# Nanobody substitutions against a NifB/NifX family protein

## The starting design

The target is a NifB/NifX family molybdenum-iron cluster-binding protein from Gudongella oleilytica, possibly a single domain of it. The binder is a 120-residue nanobody.

Target sequence: MRIGIPAEVKDINGPVSNNFGRTQYYFIYDDSNENYEFISNDAANSQGGAGVKAAQLVVDSKAEIVITPQLGENAAAVLNAANVQIYKCEDGTLMENIKLLKDGRLTLLSSIHKGYHGH

Starting design: DVQLVESGGGLVQPGGSLRLSCAASGDIKRFPKLGWYRQAPGKQRELVATILGNGNTKYADSVKGRFTISRDNAKNTVYLQMNSLRPEDTAVYYCNAQRPRLSGSGADYWGQGTLVTVSS

Numbering runs sequentially along each chain and follows no antibody scheme. All structures here are computed, and every statement about binding is a prediction from those structures, not a measurement.

All three CDR loops meet the target. In CDR1, K29 forms a backbone-to-backbone hydrogen bond with target L108, R30 bonds to the backbone of target G104, and P32 rests on target Q85. In CDR2, N54 and N56 both bond to target N83, and N54 also engages target N80. In CDR3, R99 reaches the backbone of target D103, L102 nestles among target M1, D31, L101 and K102, and S103 bonds to target D31 and K102.

Each variant is made from the parent sequence, the best design so far, and replaces it only if predicted to bind better.

## Variant 1: N54Y

Binder N54 lies against target N80 and hydrogen-bonds to its backbone and to target N83. After N54Y, the predicted interface is less stable. The variant has no reliable pose. In this parent, the ring may not make up for losing the amide's bonds.

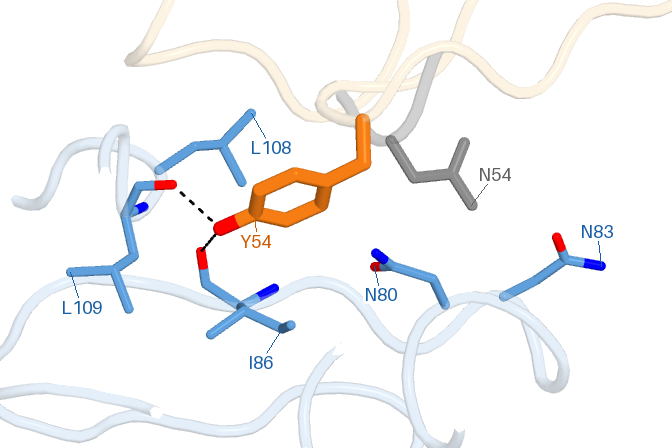
N54Y near target N80, N83, I86, L108 and L109, with the old side chain gray, the new one orange and target residues blue. In every panel, a dashed line is a polar contact in that particular model; the text follows the consensus of the predictions, so the two can differ.

## Variant 2: P32K

Binder P32 rests on target Q85. Of the parent sequence and the P32K variant, the parent is predicted to be the far better binder. The variant's placement is uncertain. A flexible, charged lysine may be a poor replacement for a ring that packs on the target's strand.

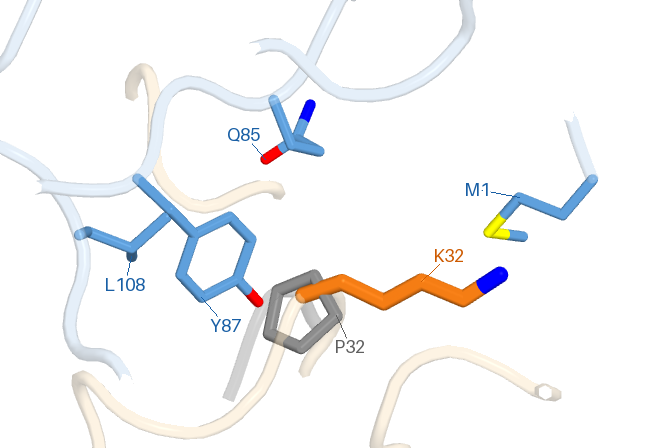
P32K with target M1, Q85, Y87 and L108.

## Variant 3: G53T

Binder G53 only grazes target L108 and S111. Under G53T, the interface is expected to be about as strong as before, so glycine stays. The binder sits differently: T53 bonds to target Q85 through its backbone, bonds to Y87 and leans on L108. These contacts belong to another pose and bring no clear net gain.

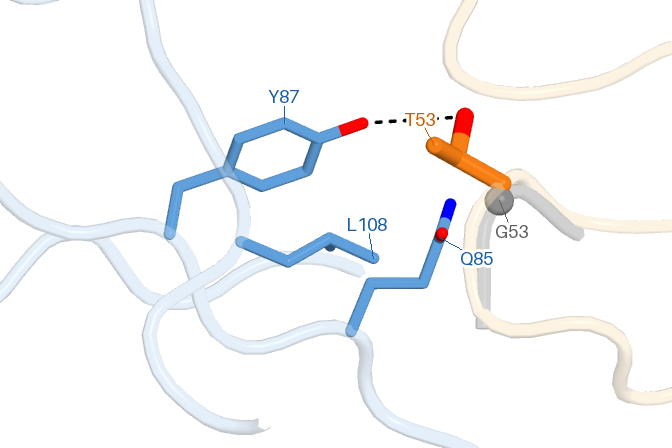
G53T with target Q85, Y87 and L108, the old binder laid onto the new pose.

## Variant 4: F31V

Binder F31 makes only glancing contact with target L108. The model estimates that F31V greatly diminishes binding. No dependable pose emerges. So little contact cannot explain the loss, though the ring may support the shape of CDR1.

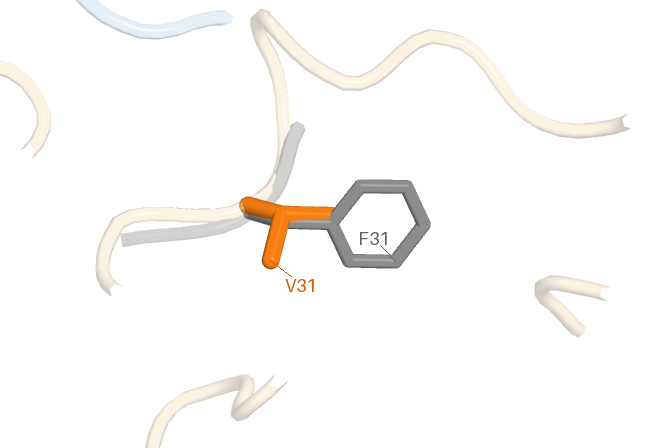
F31V, with no target residue close enough to be drawn.

## Variant 5: R101S

Binder R101 brushes target M1. Bearing R101S, the binder is predicted to hold the target much less strongly. Its position is unresolved, and the arginine's meager contact does not account for the drop.

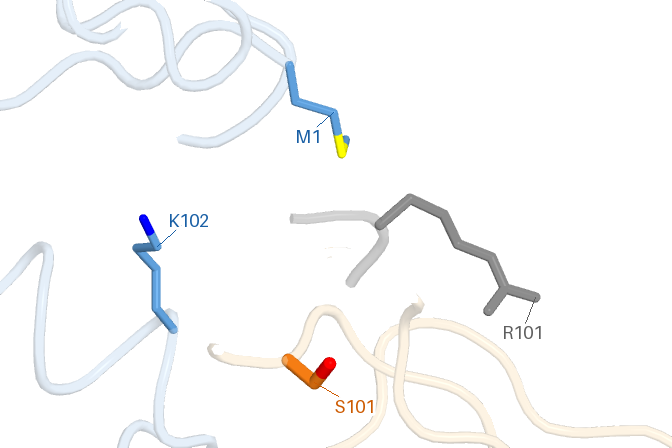
R101S with target M1 and K102, the variant laid onto the earlier design's pose.

## Variant 6: N54D

Binder N54 bonds to target N83 and the backbone of target N80. The computed verdict on N54D is much worse binding. The variant finds no convincing fit. Aspartate keeps the shape but adds a charge and cannot donate a hydrogen bond, which probably suits a backbone carbonyl poorly.

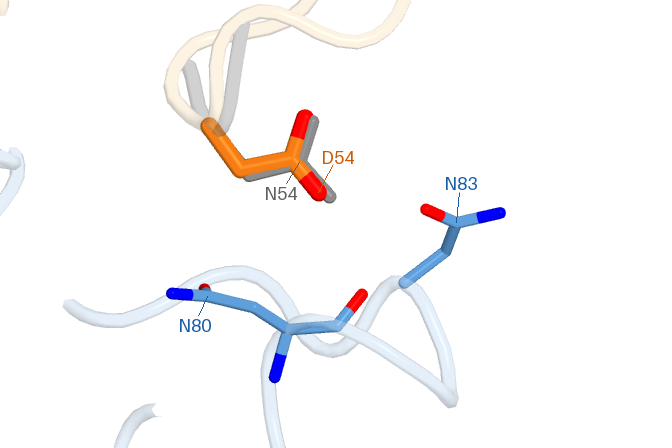
N54D with target N80 and N83, the variant laid onto the earlier design's pose.

## Variant 7: L102G

Binder L102 sits among target M1, D31, L101 and K102. The modeled interface after L102G is far less stable. The complex no longer settles into a trustworthy arrangement. Glycine presumably leaves this largely nonpolar pocket empty and loosens the loop.

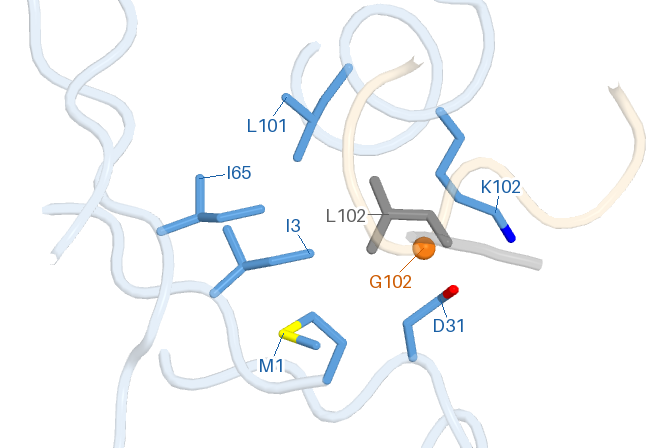
L102G with target M1, I3, D31, I65, L101 and K102.

## Variant 8: R99H

Binder R99 hydrogen-bonds to the backbone of target D103. Between the parent sequence and R99H, the prediction strongly favors the parent. The variant cannot be placed with confidence. Histidine is shorter and mostly neutral, and may not reach the carbonyl at this end of the target's helix.

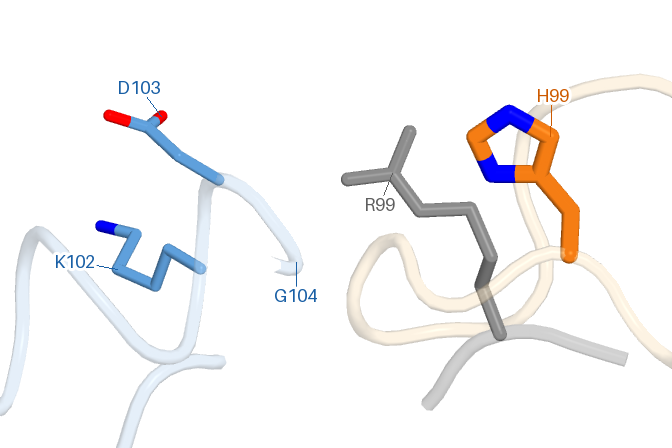
R99H with target K102, D103 and G104.

## Variant 9: L102M

Binder L102 fills the space beside target M1, D31, L101 and K102. Under L102M, the interface is expected to weaken. The pose is uncertain, although the loss is smaller than with glycine. Methionine keeps the nonpolar bulk, but its flexible, unbranched chain probably fits less snugly.

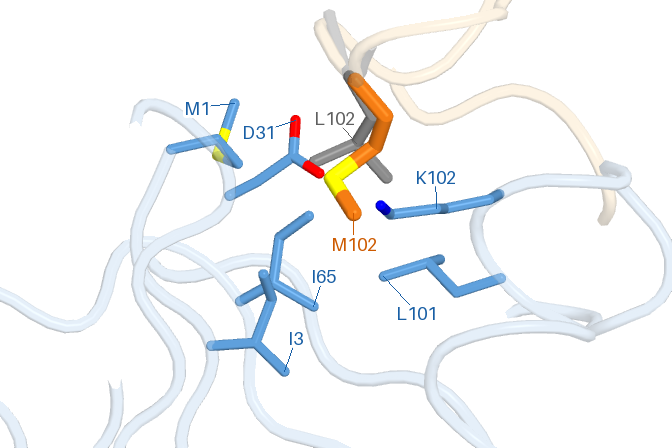
L102M with target M1, I3, D31, I65, L101 and K102.

## Variant 10: P32V/L102V

Binder P32 touches target Q85, and binder L102 occupies the pocket by target L101. The model estimates that P32V/L102V sharply reduces binding. No clear pose results. Valine may be too short for the pocket, but the two substitutions' effects cannot be separated.

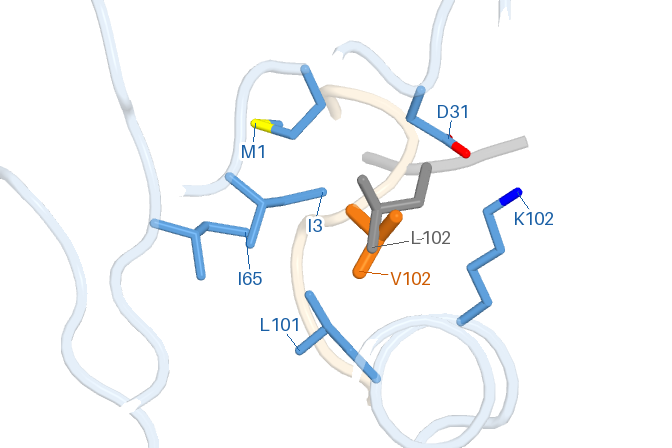
L102V, one of the two substitutions, with target M1, I3, D31, I65, L101 and K102.

## Variant 11: R99Q

Binder R99 reaches the backbone of target D103. With R99Q, the binder is predicted to bind less strongly. Its placement is doubtful, though the penalty is milder than with histidine. Glutamine remains a flexible donor, yet lacks the reach and charge that probably help arginine here.

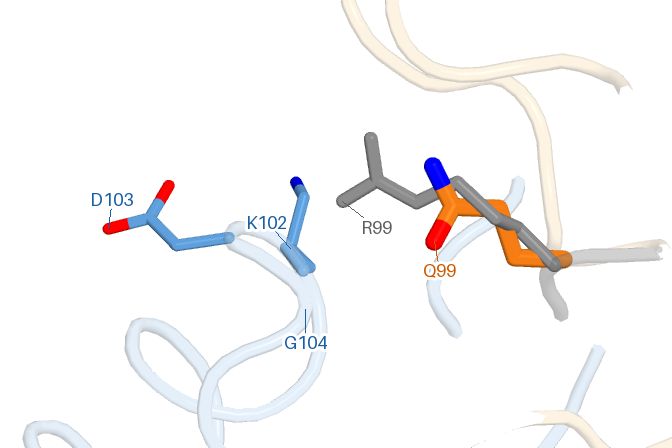
R99Q with target K102, D103 and G104, the variant laid onto the earlier design's pose.

## Variant 12: L52V

Binder L52 skims target N83. The computed verdict on L52V is roughly steady binding, and the parent sequence is retained. V52 has no lasting contact with the target. Trimming a side chain that contributes so little apparently costs little.

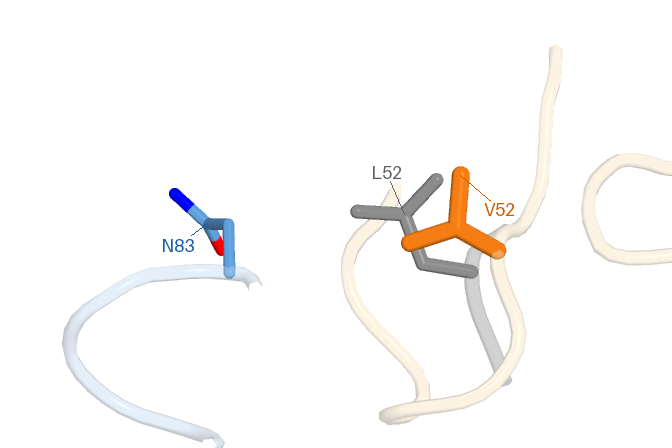
L52V with target N83.

## Variant 13: N56R

Binder N56 hydrogen-bonds to target N83. After N56R, the predicted interface is much less stable. The variant lacks a well-defined pose. A long, charged arginine may overshoot a partner that the short amide meets neatly.

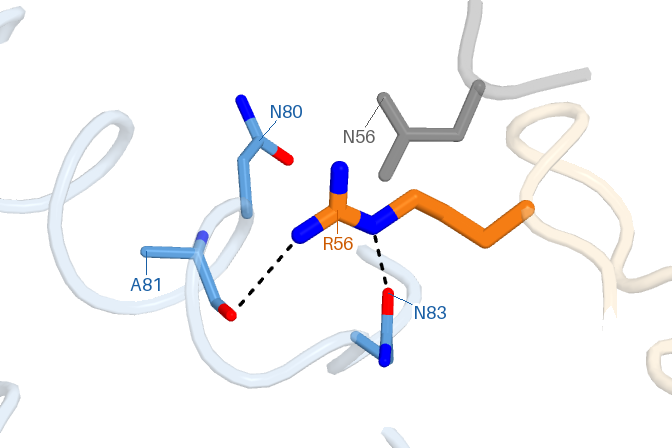
N56R with target N80, A81 and N83.

## Variant 14: P32Y

Binder P32 packs only against target Q85. Of the parent sequence and P32Y, the variant is predicted to be the better binder, and it becomes the parent sequence.

Y32 covers target M1 and I65 as well as Q85. The pose shifts, bringing binder L52 against target N83 and letting the backbones of binder G53 and N54 bond to target Q85. The broad ring likely buries nonpolar surface that proline cannot reach, while CDR2 benefits from the new seating.

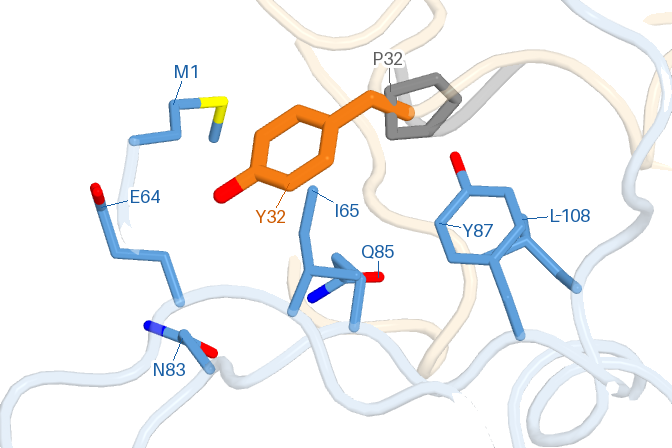
P32Y with target M1, E64, I65, N83, Q85, Y87 and L108.

## Variant 15: F31K/S103T

Binder F31 lightly touches target Y87 and L108, while binder S103 bonds to target D31 and K102. Under F31K/S103T, the interface is expected to become far weaker. No reliable arrangement appears. The loss echoes F31V, but threonine's extra methyl could also disturb CDR3, so neither substitution can be singled out.

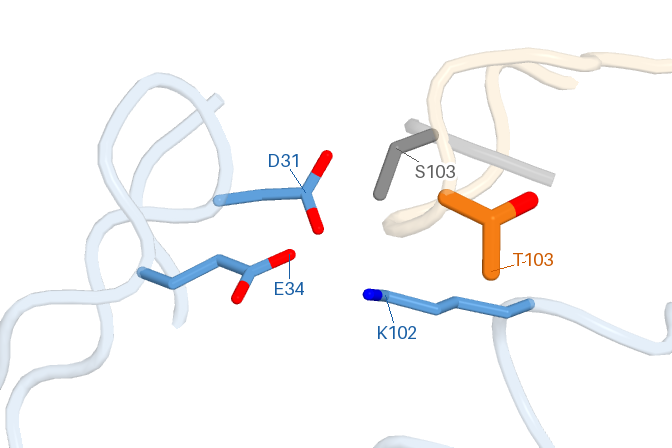
S103T, one of the two substitutions, with target D31, E34 and K102, the variant laid onto the earlier design's pose.

## Variant 16: L52W/S103R

Binder L52 now lies on target N83 and Q85, and binder S103 bonds to target D31 and K102. The model estimates that L52W/S103R boosts binding, and both substitutions enter the parent sequence.

W52 covers the same two residues with a larger face. R103 bonds through its backbone to target D31 and K102, packs on D31 and S32, and forms a salt bridge with E34. Binder Y32 gains a backbone bond to target Y87, and binder R99 regains its bond to the backbone of target D103. Binder N54 leaves target N80 and packs on Q85. Both the charge pairing and the larger ring may help, but neither is tested alone.

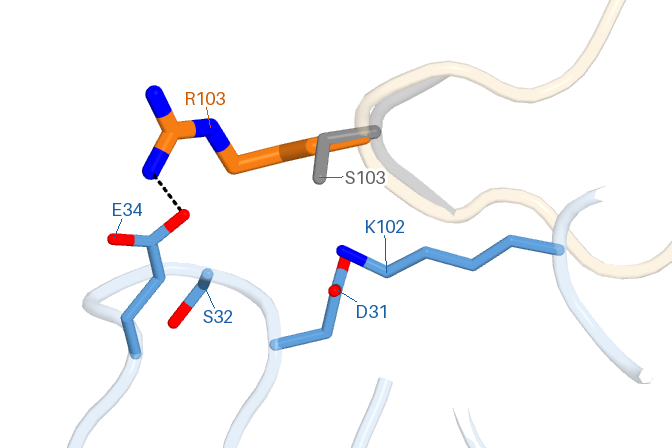
S103R, one of the two substitutions, with target D31, S32, E34 and K102.

## Variant 17: N54Y

In the current parent, binder N54 bonds to target N83, packs on target Q85 and bonds to it through the backbone. Bearing N54Y, the binder is predicted to bind more strongly, and the substitution is carried forward.

Y54 lies against target N80, Q85, I86 and L108 and hydrogen-bonds to the backbones of I86 and L109. Binder N56 now also packs on target N83. The same substitution is unfavorable in the starting design. The likely difference is that CDR2 has been reseated: asparagine has already lost its hold on target N80, and tyrosine can now use both its ring and its hydroxyl.

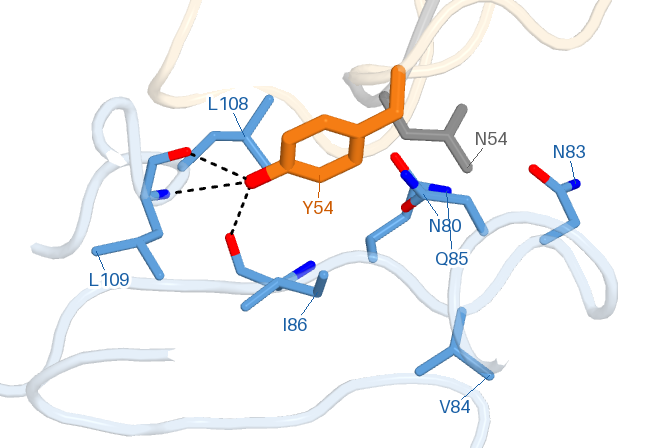
N54Y with target N80, N83, V84, Q85, I86, L108 and L109.

## Variant 18: G53Q

Binder G53 bonds through its backbone to target Q85. The computed verdict on G53Q is much worse binding. The variant has no credible pose. Threonine is tolerated earlier, in a different pose, but with CDR2 now close against the target's strand there may be no room for glutamine.

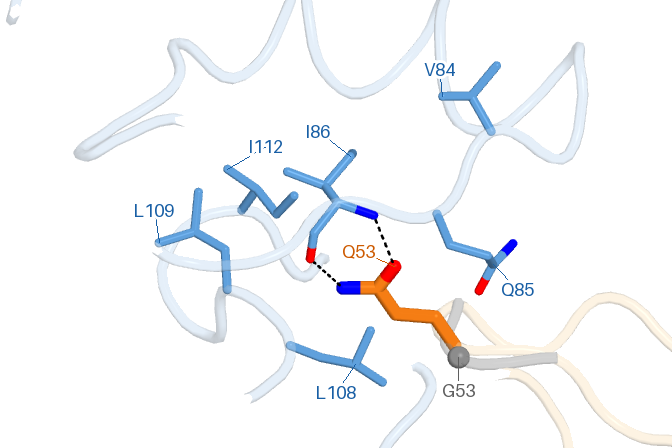
G53Q with target V84, Q85, I86, L108, L109 and I112.

## Variant 19: Y32N/R99E

Binder Y32 covers target M1, I65 and Q85 and bonds to Y87 through its backbone. Binder R99 now only grazes target K102, D103 and G104. After Y32N/R99E, the predicted interface is far less stable. The binder's position becomes uncertain. Losing the ring and placing a negative charge near target D103 could each contribute, in unknown shares.

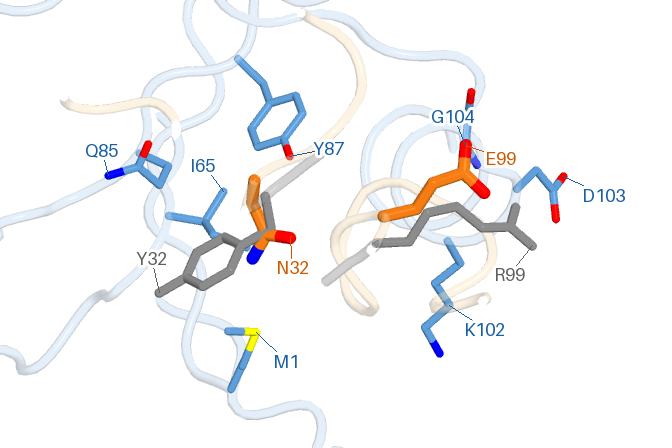
Y32N/R99E with target M1, I65, Q85, Y87, K102, D103 and G104, the variant laid onto the earlier design's pose.

## The final design

The best design is variant 17, carrying P32Y/L52W/N54Y/S103R. It is predicted to bind far better than the starting design, and its interface is modeled with confidence.

Final sequence: DVQLVESGGGLVQPGGSLRLSCAASGDIKRFYKLGWYRQAPGKQRELVATIWGYGNTKYADSVKGRFTISRDNAKNTVYLQMNSLRPEDTAVYYCNAQRPRLRGSGADYWGQGTLVTVSS

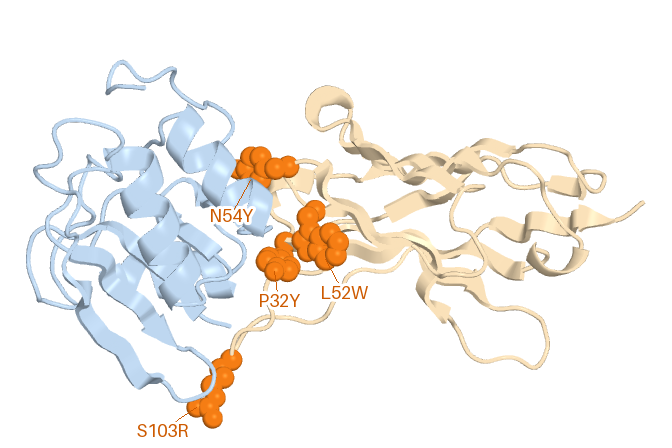
The final complex, with the target pale blue, the binder pale orange and side chains that differ from the start as orange spheres.

## What this target wants from a binder

The predictions favor aromatic side chains around the target strand that runs from Q85 to Y87. Binder Y32 covers target M1, I65 and Q85. Binder Y54 packs by target I86 and L108 while bonding to the target's backbone, but it helps only in the parent that already carries P32Y/L52W/S103R. Between the CDR2 rings at 52 and 54, glycine lets the backbone bond to target Q85, and a short amide at binder 56 suits target N80 and N83.

In CDR3, the predictions favor leucine at 102 for the pocket lined by target I3, D31, L101 and K102. Arginine at 103 pairs with target E34, though its benefit is seen only together with W52. Binder K29 and R30 hold the backbone of target L108 and G104, and binder P100 and S105 add contacts around target L101 and K102, but none of these four is varied.

The predictions argue against lysine at binder 32, glutamine at 53, aspartate at 54, arginine at 56, and a smaller or more flexible side chain at 102. They also favor keeping binder F31, R99 and R101: every variant that replaces one of them is predicted to bind worse, even where the residue hardly touches the target.